User: The target is a bacterial integron cassette protein. The site is a patch of strands and loops where hydrophobic side chains lie beside acidic ones.

Target sequence: MKSEQLGKDTSVRVLGVNPLGLWLLADNEEHFLSFEEFPWFQSAPVKAVFNVEKQGRSGFCWPDLDVDLTLDGIKNPDKYPLKAKH

Starting minibinder: SEIEQAMRRASHFISNPDAPPATGRRALAQLRRFIAQLERGGRVETDPAVSSLYYELRSLEIVIAKKLRQ

Modelled complex:
């Protein structure tokens, strides 16, 4: 395997960061990842937050932060309360 | 501006754990009105200043809505 990304599922990017969290565009859908629910991003350098890659069909990786999230985890943070609370 | 005042009120509600829910509901309604106003204006995709403001308003609306459901 020559890269972490698979095929043509490269339509992911961070649209922006504000004091409350970050906006992610994935598969033409916008998702807001609040720092309250996704605390790994709150103290991260802005450059690292913007460096996101598709990981498989439904996953995302921030390699500079060692953060891996699934689309389900982004849409349903309450299903994974340890991630949301900590 | 009125939008900036709405954002400041929303931020104050978010950061105040003792704020009454009614204050939050009023802030939420105001944010939603301005979000709809910007969507109707049709400049979100073409004007960077409008786009930045739009996403800030949406961020605040999402956080307040979740806080009020808890």

How do they meet?

Model: Every structure and binding effect discussed here is computed, not measured. The binder's third helix lies across the site. Its Tyr55 and Arg58 meet the target's Trp23 and Glu30, while Ser59 hydrogen-bonds to target Asn18 and Trp23. Further along, the helix reaches target Leu20, Phe32 and Glu37. This design is our first template, the best so far, against which a mutant is judged.

User: What about leucine 60 to glutamine, isoleucine 62 to tyrosine and lysine 66 to arginine?

Model: Predicted binding is stronger, and this mutant becomes the template. Gln60 still rests on target Leu20. Tyr62 gives up target Trp23 but keeps Phe32 and hydrogen-bonds to Glu37, while Arg66 adds a salt bridge to target Asp78. Engaging these acids may help, though no edit can be credited alone.

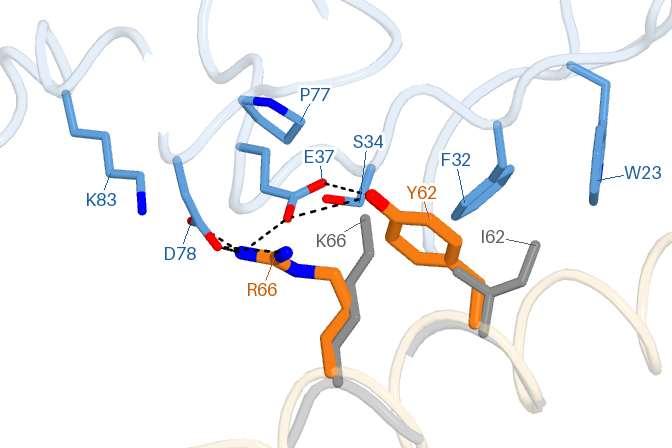
Isoleucine 62 to tyrosine and lysine 66 to arginine near target Glu37 and Asp78, with old side chains gray, new ones orange and the target blue. Dashes in these pictures mark polar contacts in a single prediction; the description keeps to bonds found in a majority of the models.

User: Arginine 58 to lysine, with arginine 66 to lysine?

Model: The modelled interaction gets weaker. Lys66 keeps both salt bridges, but Lys58 loses the one to target Glu30, and binder Tyr55 leaves target Leu15. The shorter lysine may reach Glu30 less easily.

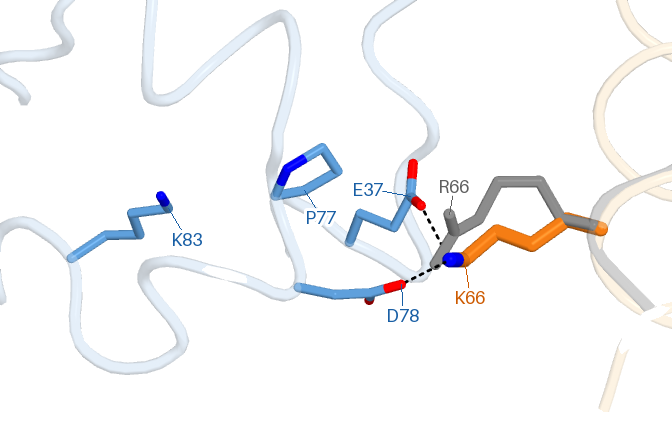
Arginine 66 to lysine beside target Glu37 and Asp78.

User: Glutamate 45 to tryptophan, serine 59 to glutamine and tyrosine 62 to histidine?

Model: This mutant is expected to be a much weaker binder. It cannot be placed reliably, so its contacts are unknown. Loop position 45 has no steady partner in the template, which casts suspicion on the two interface edits.

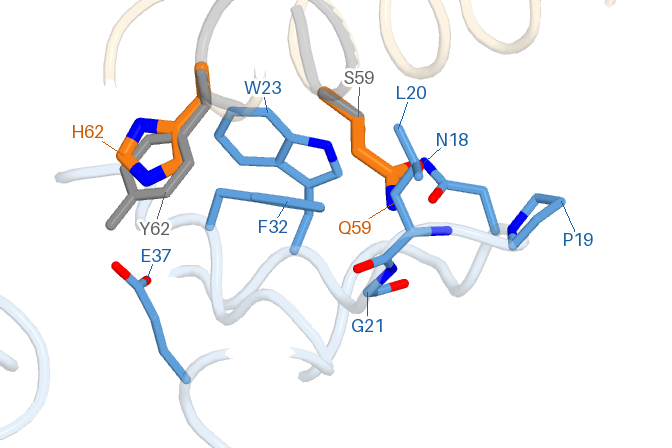
Serine 59 to glutamine and tyrosine 62 to histidine, overlaid on the template's pose near target Asn18, Trp23 and Glu37.

User: Arginine 43 to tyrosine and glutamate 56 to tyrosine?

Model: The modelled interaction gets stronger, so both edits join the template. Glu56 only grazes target Asn18, whereas Tyr56 lies against Asn18 and Leu20. That added cover plausibly explains the gain, since loop residue 43 makes no lasting contact and binder Arg66 loses its packing against target Glu37.

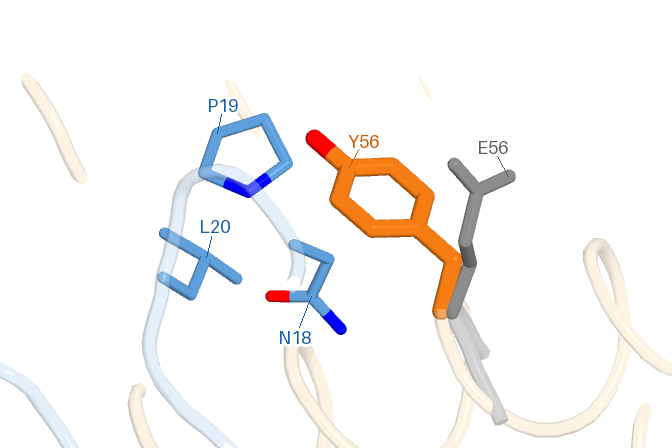
Glutamate 56 to tyrosine beside target Asn18, Pro19 and Leu20.

User: Arginine 58 to histidine and valine 63 to leucine?

Model: Predicted binding is far weaker. Histidine, short and mostly neutral, stays on target Trp23 but forms no salt bridge with Glu30. Leu63 still touches target Leu20, but binder Ile14 no longer does, and binder Arg66 loses target Asp78.

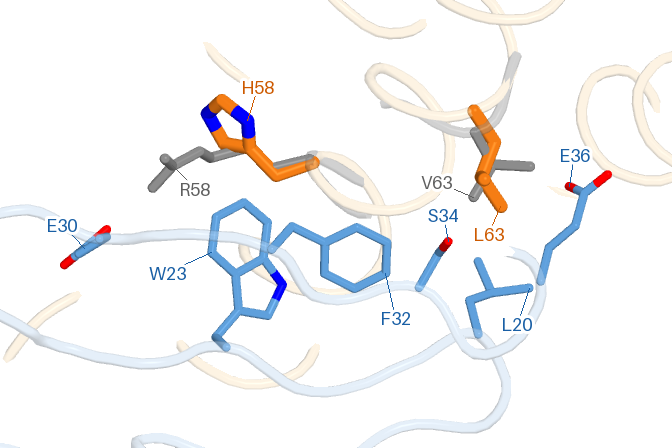
Arginine 58 to histidine and valine 63 to leucine near target Leu20, Trp23 and Glu30.

User: Glutamine 5 to arginine, tyrosine 56 to aspartate and valine 63 to tyrosine?

Model: A much weaker binder is expected. Tyr63 and Arg66 both gain polar links to target Glu36, and Arg5 stays out of the interface. Asp56 hydrogen-bonds to target Asn18 but lacks the ring's packing on Asn18 and Leu20, a loss that may outweigh the new bonds.

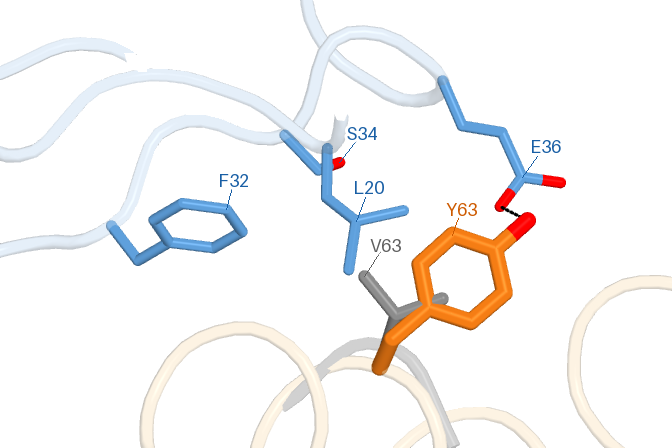
Valine 63 to tyrosine near target Leu20 and Glu36.

User: Tyrosine 55 to phenylalanine and tyrosine 56 to leucine?

Model: Predicted binding is weaker. Phe55 picks up target Leu15 but has no hydroxyl to bond with Glu30. Leu56 touches target Asn18 but misses Leu20. Either loss could be responsible.

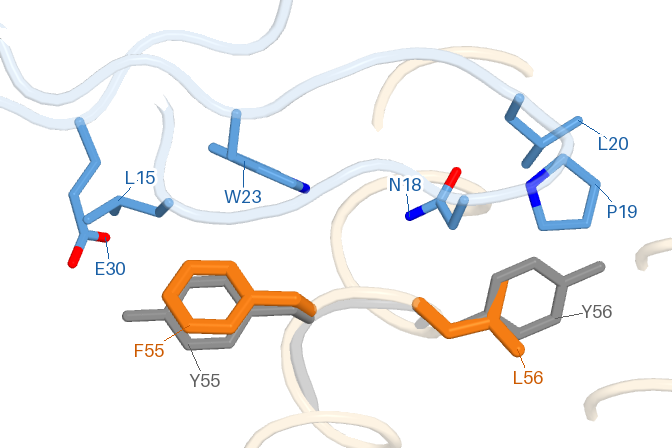
Tyrosine 55 to phenylalanine and tyrosine 56 to leucine near target Asn18, Leu20 and Glu30.

User: Serine 59 to methionine and tyrosine 62 to histidine?

Model: The modelled interaction gets much weaker. Met59 packs widely but forfeits the hydrogen bonds to target Asn18 and Trp23. Binder Tyr56 and Gln60 come away from target Leu20, suggesting that the bulk pries its neighbors off. His62 keeps target Phe32 but loses Glu37.

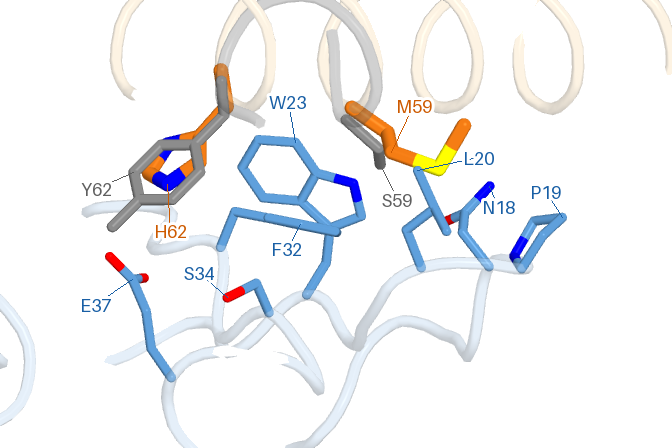
Serine 59 to methionine and tyrosine 62 to histidine near target Asn18, Trp23 and Phe32.

User: Tyrosine 55 to leucine and arginine 58 to histidine?

Model: Binding is predicted to be far weaker, and no dependable pose emerges. Both original residues hold target Trp23 and Glu30, and their shorter replacements probably cannot keep that grip.

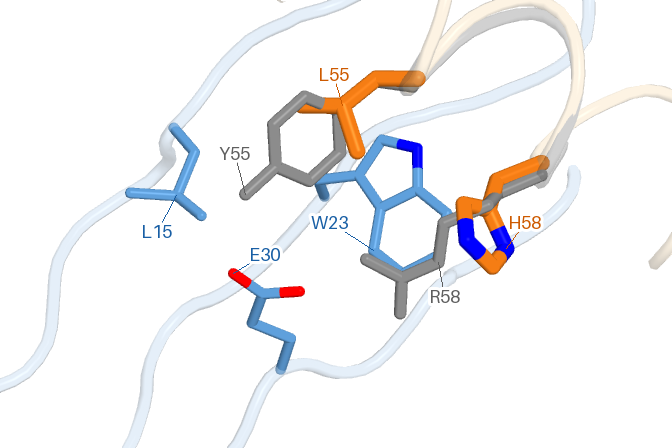
Tyrosine 55 to leucine and arginine 58 to histidine, overlaid on the template's pose near target Trp23 and Glu30.

User: Isoleucine 14 to valine and serine 59 to tyrosine?

Model: This is expected to be a far weaker binder, and its placement is uncertain. A ring may not fit where serine sits against target Asn18 and Trp23. Trimming Ile14, on the first helix, could also cost its contact with target Leu20.

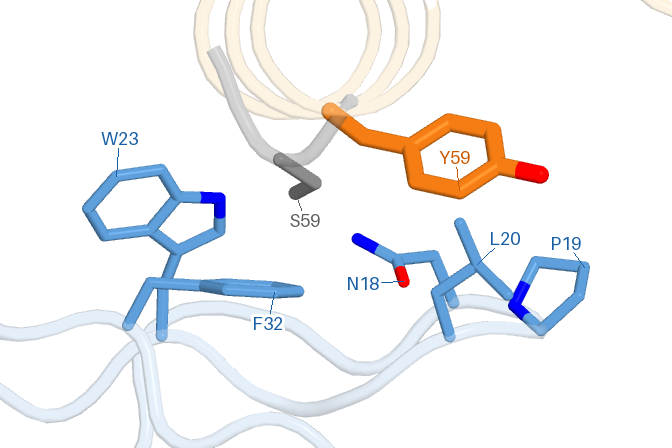
Serine 59 to tyrosine near target Asn18, Trp23 and Phe32.

User: Tyrosine 56 to glutamine and glutamine 60 to tryptophan?

Model: Here the modelled interaction gets weaker. Gln56 finds no stable partner, and binder Ile14 leaves target Leu20. Trp60 touches Leu20 as glutamine does, so a ring at 60 apparently cannot replace the one at 56.

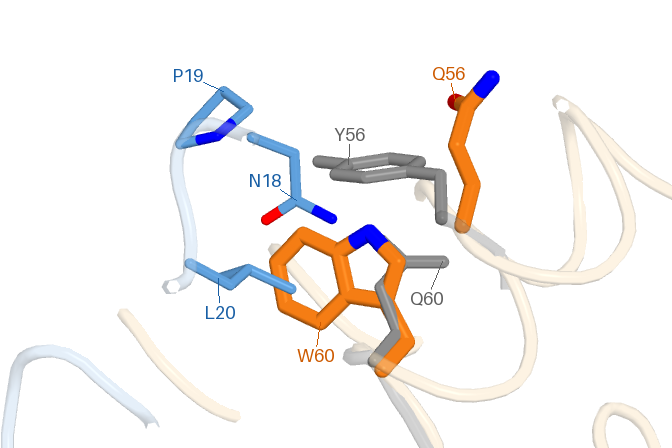
Tyrosine 56 to glutamine and glutamine 60 to tryptophan beside target Asn18 and Leu20.

User: Tyrosine 62 to valine and arginine 66 to lysine?

Model: Predicted binding is essentially unchanged, and the template stays. Val62 keeps target Phe32 but loses Glu37, and binder Val63 slips off target Leu20. Lys66 still bridges target Glu37 and Asp78, and now packs against Glu37. Tyrosine's hydrogen bond seems dispensable in this pairing.

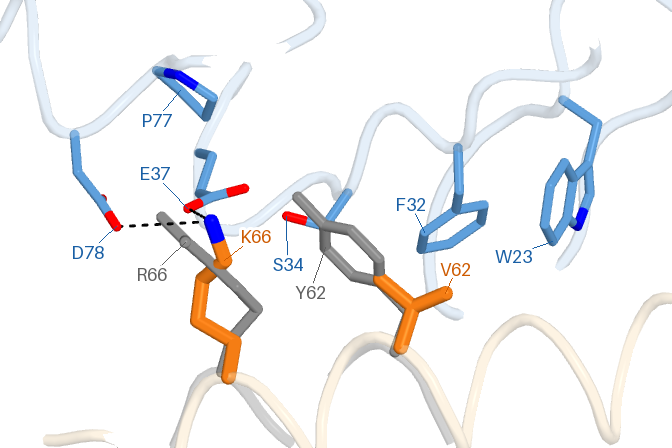
Tyrosine 62 to valine and arginine 66 to lysine near target Phe32, Glu37 and Asp78.

User: Arginine 58 to glutamate and serine 59 to valine?

Model: The modelled interaction gets far weaker. With no trustworthy pose, the reasons are conjecture: Glu58 would face the like charge of target Glu30, and valine lacks serine's hydrogen-bonding hydroxyl.

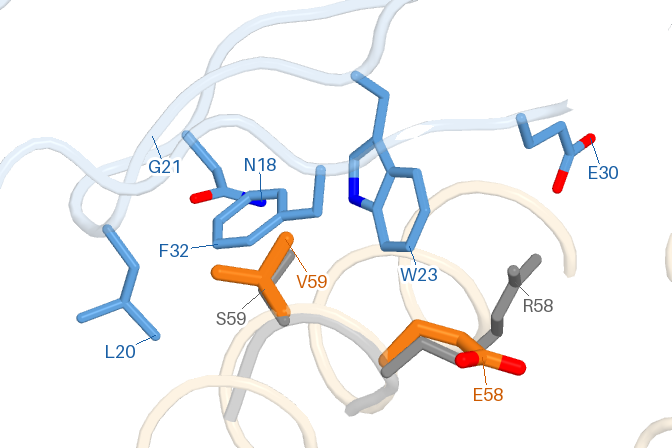
Arginine 58 to glutamate and serine 59 to valine, overlaid on the template's pose near target Asn18, Trp23 and Glu30.

User: Arginine 58 to tyrosine and serine 59 to phenylalanine?

Model: Much weaker binding is predicted, without a settled position on the target. Tyrosine offers no positive charge to target Glu30, and phenylalanine probably crowds the space beside target Asn18 and Trp23.

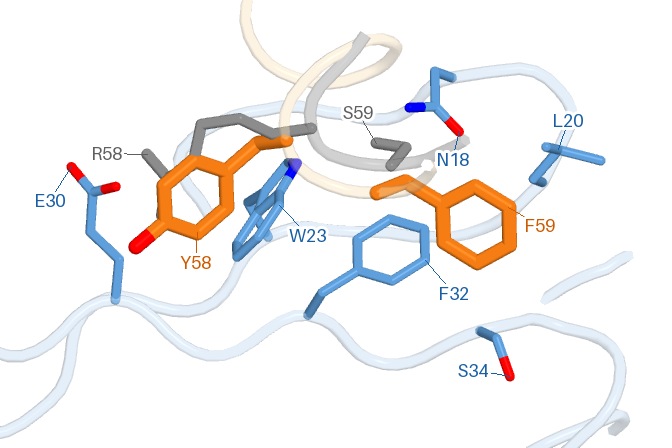
Arginine 58 to tyrosine and serine 59 to phenylalanine near target Asn18, Trp23 and Glu30.

User: Tyrosine 55 to arginine and lysine 67 to alanine?

Model: The mutant is expected to be a weaker binder. Arg55 forms a salt bridge with target Glu30, but binder Arg58 loses its own, so the two may compete for one acid. Tyrosine's packing against Glu30 also goes. Position 67 has no regular contact either way.

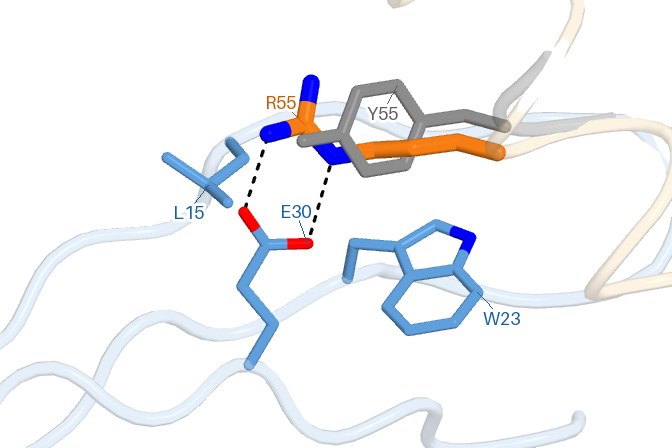
Tyrosine 55 to arginine near target Leu15, Trp23 and Glu30.

User: Isoleucine 3 to valine and glutamate 39 to arginine?

Model: Predicted binding is stronger, and both edits enter the template. They sit on the first and second helices without steadily touching the target, so direct contacts do not explain the gain. Binder Arg66 does add a salt bridge to target Glu36 and packs against Glu37 again. A more positive binder may suit this acidic site.

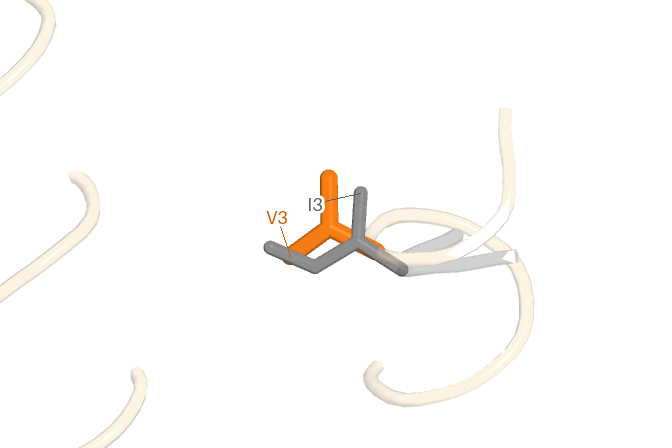
Isoleucine 3 to valine, with no target residue close enough to draw.

User: Which design is best overall?

Model: This latest template, whose predicted binding is far stronger than the starting design's. It carries Val3, Arg39, Tyr43, Tyr56, Gln60, Tyr62 and Arg66.

Final sequence: SEVEQAMRRASHFISNPDAPPATGRRALAQLRRFIAQLRRGGYVETDPAVSSLYYYLRSQEYVIARKLRQ

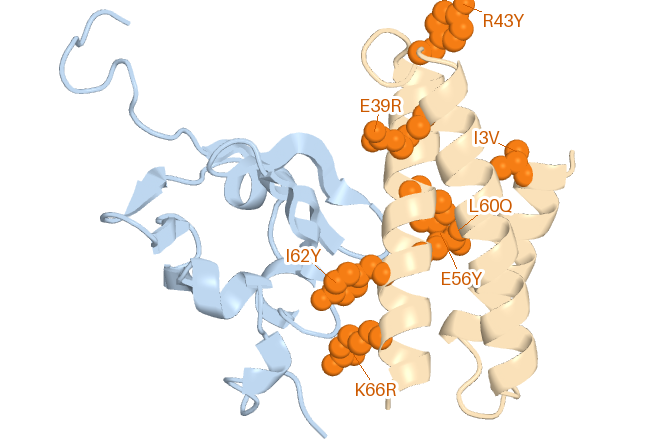
The final complex, with the target pale blue, the binder pale orange and side chains that differ from the start as orange spheres.

User: What does this target want from a binder?

Model: The predictions favor an interface carried by the third helix. At its center, a small serine at 59 hydrogen-bonds to target Asn18 and Trp23, while tyrosine at 55 and arginine at 58 hold target Trp23 and Glu30. Tyrosine at 56 covers target Asn18, Pro19 and Leu20, with binder Ile14, Gln60 and Val63 also gathered around Leu20. The helix's far end looks more tolerant: tyrosine or valine at 62 against target Phe32, and a positive side chain at 66 facing target Glu36, Glu37 and Asp78.

The predictions disfavor enlarging Ser59, replacing Tyr55 or Arg58, and removing the ring at 56. Since every mutant combines edits, these preferences are inferred from recurring patterns.